Shaping a Minibinder Against an Archaeal DUF2073 Protein

A methionine on one strand of the target, an archaeal DUF2073 domain-containing protein, sits at the heart of this site. An 86-residue minibinder meets it with both its second helix and its first strand, and that strand also pairs with the target's backbone. All structures and outcomes described here are computed predictions, not measurements.

Target sequence: MKIEIISEKVTRRLSSSDKVRMIIERVKGKSILVLEERLRPEEQAELIKETMLEIDFRDFNGIEVVTLNGEKKGGKITVVAPSDIVEVTREGDMISLMYVAGCIK

Starting binder: GNGEPYSGLTEEEIRAELAAVSEKNLRIELRFNREGLRRMREMGYKHQLIVIALEYPRPKVANDPEEVENAIRLLEEELARREAAQ

Co-folded model of the target and the binder:
Amino acid sequence: MKIEIISEKVTRRLSSSDKVRMIIERVKGKSILVLEERLRPEEQAELIKETMLEIDFRDFNGIEVVTLNGEKKGGKITVVAPSDIVEVTREGDMISLMYVAGCIK
Amino acid sequence: GNGEPYSGLTEEEIRAELAAVSEKNLRIELRFNREGLRRMREMGYKHQLIVIALEYPRPKVANDPEEVENAIRLLEEELARREAAQ
Repeated sequence: MKIEIISEKVTRRLSSSDKVRMIIERVKGKSILVLEERLRPEEQAELIKETMLEIDFRDFNGIEVVTLNGEKKGGKITVVAPSDIVEVTREGDMISLMYVAGCIK
Repeated sequence: GNGEPYSGLTEEEIRAELAAVSEKNLRIELRFNREGLRRMREMGYKHQLIVIALEYPRPKVANDPEEVENAIRLLEEELARREAAQ
């Protein structure tokens, strides 16, 4: 499991469809993505739809998407994680993620 | 192991970062770390605890109970410092 921070400079170069595809491929590869932007409504809808088409019991069981928006001139962050192996908790302006690799030792 | 992305920061650098964080978010982060520590110790899982906030330039990562304990100590120290200044 790794955390990938993707700057707005990178995502700005992508079409909406390419952005959604990139997100899905990275999260299927067991990355937690931190995007320095808010997804547009059409991108979020496409992400949900394409994610459902990619569900595979053995490898990928969906995503969790959490958005932080600053009340001030704050930035925007979208966090996308594989929902079956990362526990995500939001409280206020903060997100906690815990990677649960299963019970061992 | 040391947490990415803070593995290269000294305690002094971490304290400076916490000094710029709202008291509300310090208390939220403290709750996240306390719950994370409890789960690491009680549930027998190998965990990373990751905290993301708009106030931080990058995610804060703790890879083991010792790193979480250090985070809790520094958070508690900052909150106590602010309370003493009131």

Each design is compared with the baseline, the best binder so far, and mutations always refer to the binder. The first is H47I, in the pairing strand, where the histidine touches the target's Met98, Tyr99 and Val100. The design ranks higher and becomes the baseline. Ile47 keeps the Met98 and Val100 contacts, and a branched, nonpolar side chain probably suits both the strand and these greasy neighbors.

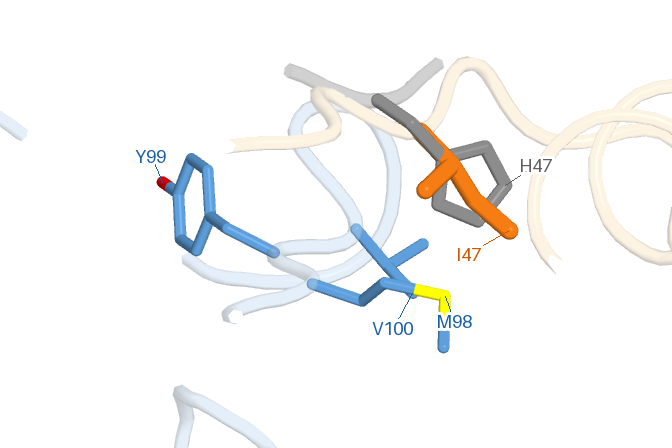
H47I beside target Met98, Tyr99 and Val100, with the old side chain gray, the new one orange and target residues blue. Dashes in these pictures mark polar contacts in a single prediction; the discussion ignores those that don't recur across predictions.

The next design combines E29R, at a helix glutamate touching target Met94, with L49I, at a strand leucine grazing target Ser96, Leu97 and Met98. It ranks far lower. No reliable bound arrangement emerges, so contacts cannot show which mutation is responsible.

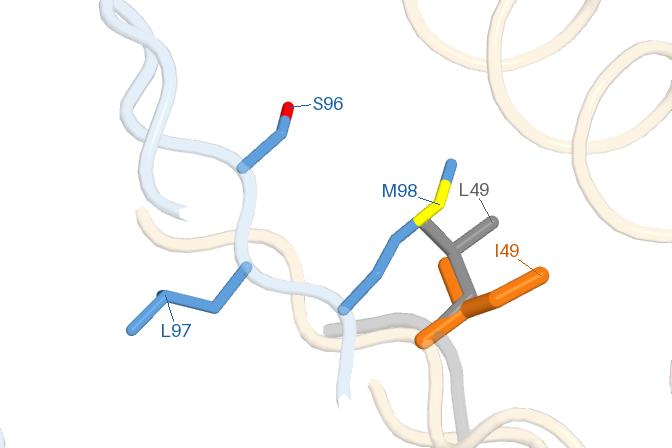
L49I with target Ser96, Leu97 and Met98.

R39P replaces a helix arginine that forms a salt bridge with target Glu87 and touches Met98, while Q48M changes a strand residue whose backbone bonds to target Tyr99. The pair ranks far lower and cannot be placed confidently on the target. Proline may disrupt the helix as well as remove the bridge, though its effect is not isolated.

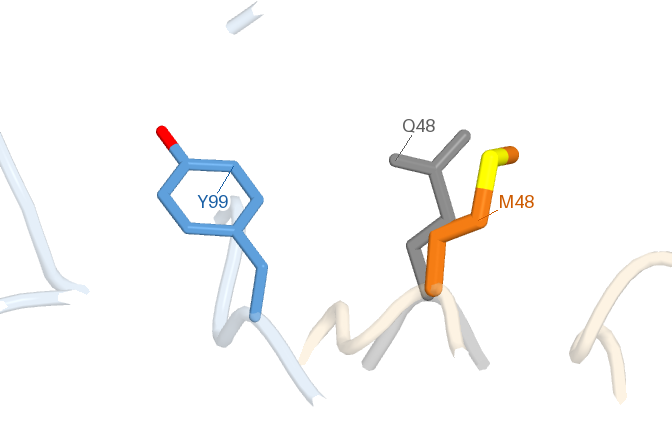
Q48M near target Tyr99, overlaid on the baseline pose.

R39E reverses the charge of that same partner of target Glu87. This design ranks lower. Glu39 still reaches target Met98 but puts a negative charge near Glu87, likely exchanging attraction for repulsion.

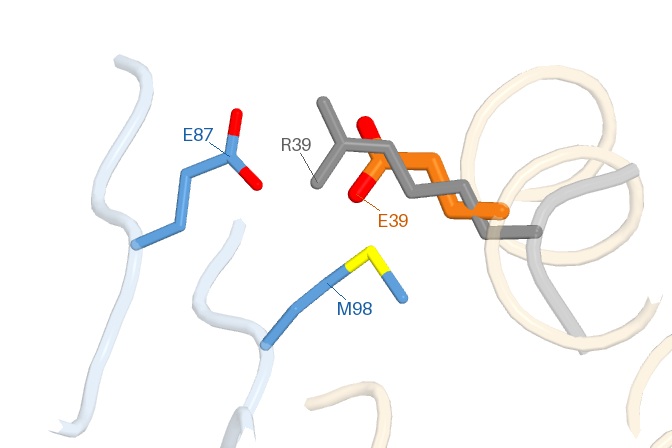
R39E with target Glu87 and Met98.

In the binder's second strand, K60F replaces a lysine with no lasting target contact. The result ranks lower. The phenylalanine makes no steady contact either, so the interface contacts do not explain the drop.

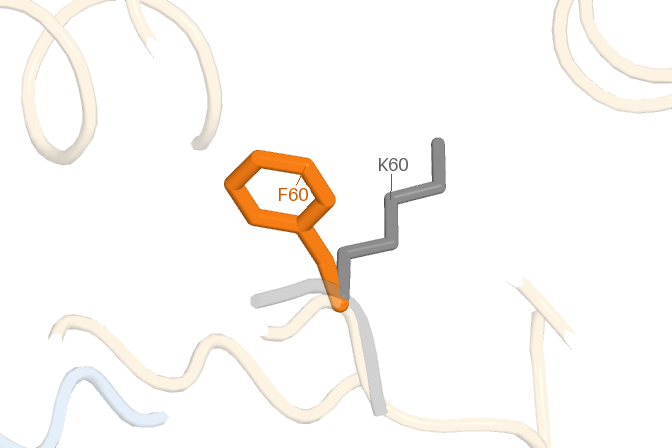
K60F, with no target residue close enough to draw.

A53S alters a first-strand alanine resting against target Met94. It ranks higher and joins H47I in the baseline. Ser53 keeps that contact and adds a hydrogen bond to the backbone of target Asp93, while binder Phe32 gains contact with target Leu97. A small polar side chain may help secure this end of the strand.

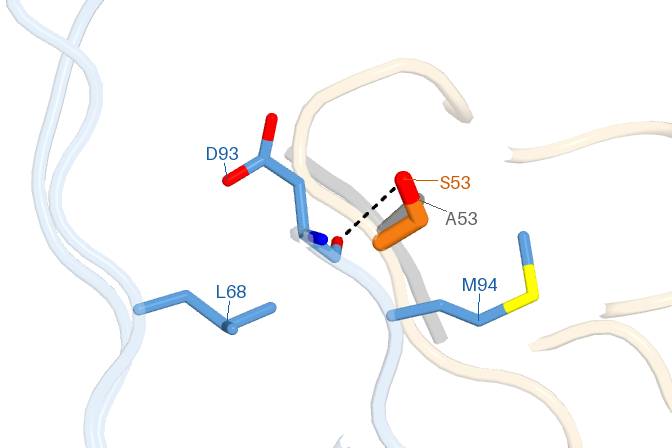
A53S with target Leu68, Asp93 and Met94.

F32E replaces the helix phenylalanine, which now lies against target Ser96, Leu97 and Met98. The design ranks far lower. Glu32 retains only Ser96 and sits near target Glu91, suggesting a double cost of lost nonpolar packing and charge repulsion.

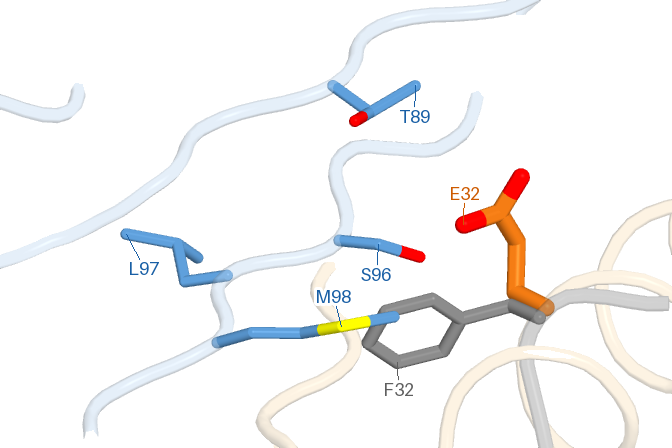
F32E with target Thr89, Ser96, Leu97 and Met98.

F32L changes the same ring, together with I28Y at a helix isoleucine touching target Glu91 and Met94. This combination ranks far lower. Tyr28 keeps both partners, but Leu32 reaches only target Ser96. Leucine may be too small to replace the ring, although the bulkier Tyr28 could also contribute.

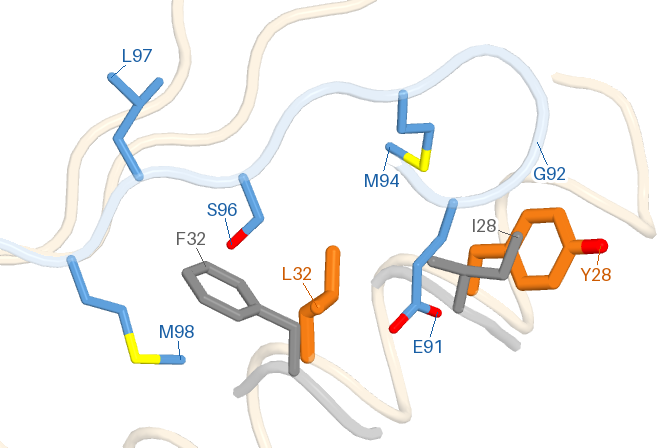
I28Y and F32L with target Glu91, Gly92, Met94, Ser96, Leu97 and Met98.

E35R changes a helix glutamate that brushes target Met98, and L54F a loop leucine lying against target Leu68, Asn69, Gly75 and Ile77. The design ranks about level with the baseline, which is retained. Arg35 settles against Met98 and Phe54 adds target Gly70 and Lys76, but binder Ser53 loses its hydrogen bond. The gains and the loss may cancel.

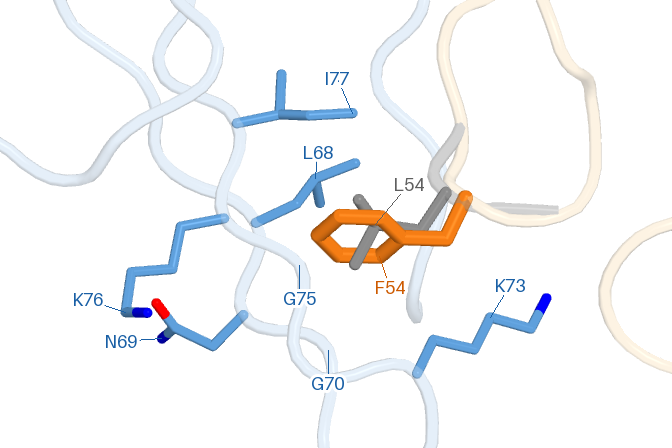
L54F with target Leu68, Asn69, Gly70, Lys73, Gly75, Lys76 and Ile77.

I28T and F32Y return to the helix, where the isoleucine meets target Glu91 and Met94 and the ring covers target Ser96 through Met98. Together they rank lower. Thr28 keeps its partners, while Tyr32 shifts to target Thr89, Met94 and Ser96 and bonds to the Glu91 backbone. That bond may not repay the altered packing, but the two mutations cannot be separated.

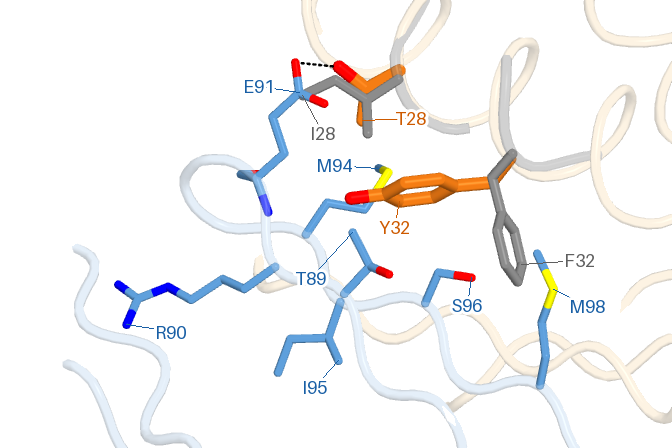
F32Y and I28T with target Thr89, Arg90, Glu91, Met94, Ile95, Ser96 and Met98.

N25E replaces a helix asparagine touching target Met94, and Y56K a loop tyrosine that only skims it. The design ranks far lower. Glu25 keeps Met94 but approaches target Asp93, and Lys56 has no stable partner. Binder Phe32 also shifts, and binder Gly44 loses a backbone bond to target Ile104. Repulsion from Asp93 is one plausible contributor.

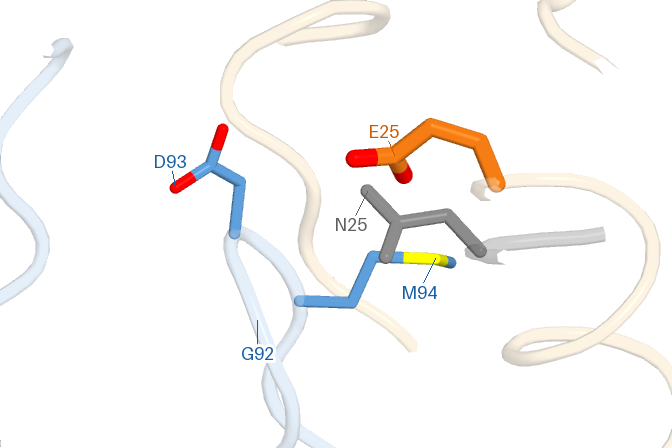
N25E with target Gly92, Asp93 and Met94.

E29Y changes another helix neighbor of target Met94, while R31G removes an arginine that forms a salt bridge with target Glu91. These rank far lower. Tyr29 still touches Met94, but the bridge disappears, and again binder Phe32 shifts and Gly44 loses its bond. Losing the charge pair and putting flexible glycine in a helix could both matter.

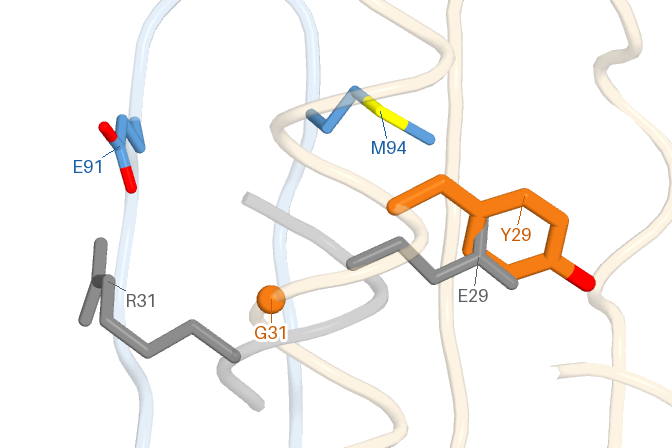
E29Y and R31G with target Glu91 and Met94.

I50F enlarges a pairing-strand residue that touches target Ile3 and Leu97, and V61G removes a second-strand side chain at the fringe of Ile3. The design ranks higher, and both mutations enter the baseline. Phe50 keeps its contacts, including a backbone bond to Leu97, and adds target Tyr99; Gly61 makes no steady contact. Binder Phe32 trades target Leu97 and Met98 for Glu91, Met94 and Ile95, while binder Val51 leaves Met94. Broader nonpolar coverage by Phe50 is a reasonable explanation, though neither mutation is tested alone.

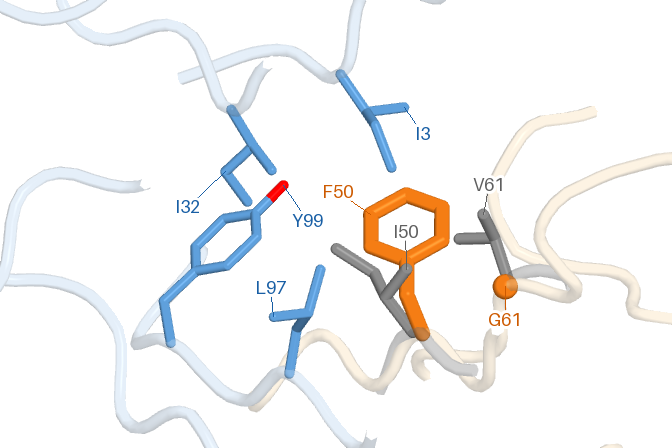
I50F and V61G with target Ile3, Ile32, Leu97 and Tyr99.

R31I changes only the arginine paired with target Glu91. It ranks far lower, and the prediction settles on no dependable complex. Together with the earlier glycine variant, this suggests that the salt bridge helps position the helix.

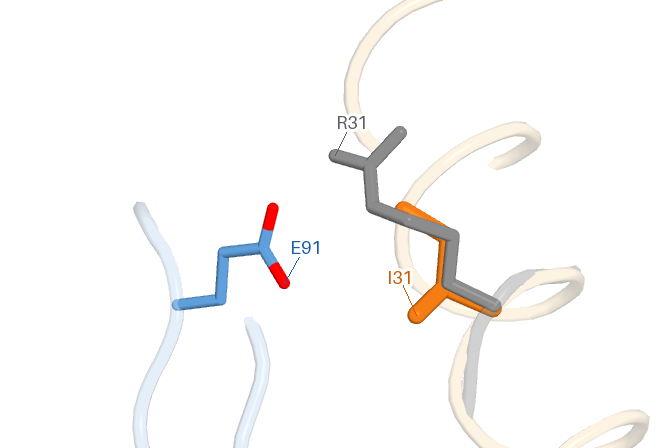
R31I near target Glu91, overlaid on the baseline pose.

F32Y now appears alone, adding a hydroxyl to the ring that contacts target Thr89, Glu91, Met94, Ile95 and Ser96. The design ranks far lower. Tyr32 moves to target Ser96, Leu97 and Met98 and bonds to the Leu97 backbone. Several other binder residues gain contacts, but Ile47 loses target Val100. Both tyrosine designs gain a hydrogen bond yet fall behind, so accommodating the hydroxyl probably disturbs the fit.

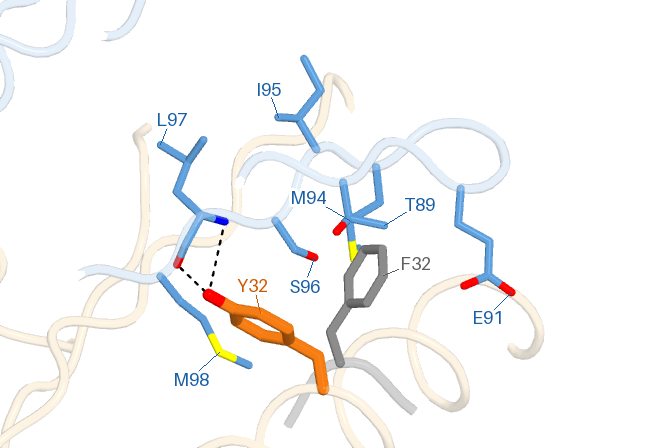
F32Y with target Thr89, Glu91, Met94, Ile95, Ser96, Leu97 and Met98.

P59L replaces a loop proline resting on target Ile3 and Ile5. The result ranks far lower. Leucine touches the same residues, so contacts offer no explanation; proline's rigidity may hold the loop in shape.

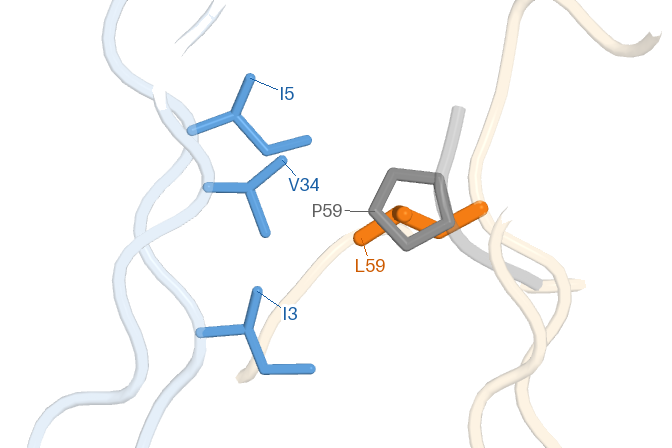
P59L with target Ile3, Ile5 and Val34.

F32L removes the ring beside target Met94 and Ser96, this time with G44Y at a loop glycine lightly touching target Cys103 and Ile104. The design ranks far lower and has no trustworthy bound pose. This agrees with the other replacements of binder Phe32, although tyrosine might also strain the loop.

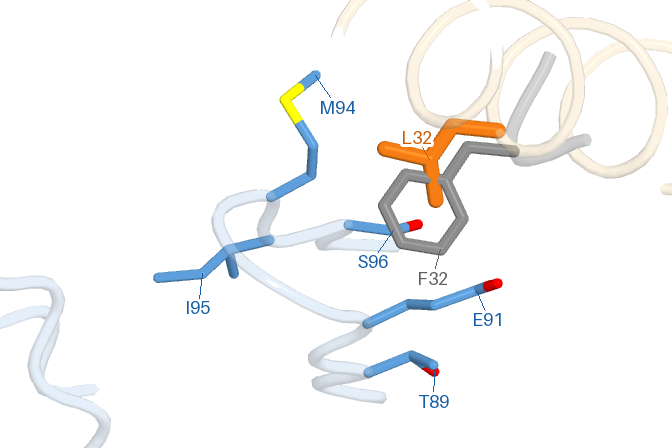
F32L with target Thr89, Glu91, Met94, Ile95 and Ser96, overlaid on the baseline pose.

The best design overall carries H47I, I50F, A53S and V61G. It ranks far higher than the starting binder, and its interface is predicted with confidence.

Final binder: GNGEPYSGLTEEEIRAELAAVSEKNLRIELRFNREGLRRMREMGYKIQLFVISLEYPRPKGANDPEEVENAIRLLEEELARREAAQ

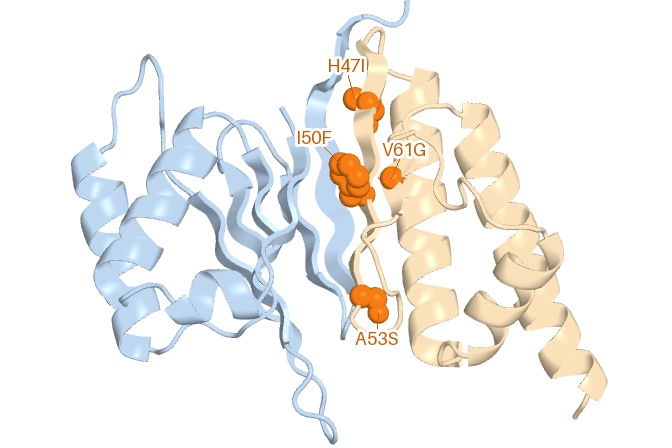
The final complex, with the target pale blue, the binder pale orange and side chains that differ from the start as orange spheres.

Against this target, the predictions favor a binder strand that pairs with the backbone at target Ile95, Leu97, Tyr99, Ala101 and Gly102. Along that strand they favor branched, nonpolar Ile47 and aromatic Phe50, the latter seen only alongside Gly61. Small, polar Ser53 is also preferred, although its hydrogen bond is not evident in the final complex. In the binder's loop, position 54 appears to accept leucine or phenylalanine, while position 59 does better as proline.

On the binder's helix, the predictions favor Phe32 over every replacement tried, with positive Arg31 and Arg39 facing target Glu91 and Glu87. Binder Asn25, Ile28 and Glu29 complete the surface around target Met94. The predictions argue against adding acidic side chains near target Glu87, Glu91 or Asp93, probably against proline or glycine in this helix, and against assuming that an extra contact or hydrogen bond improves a design.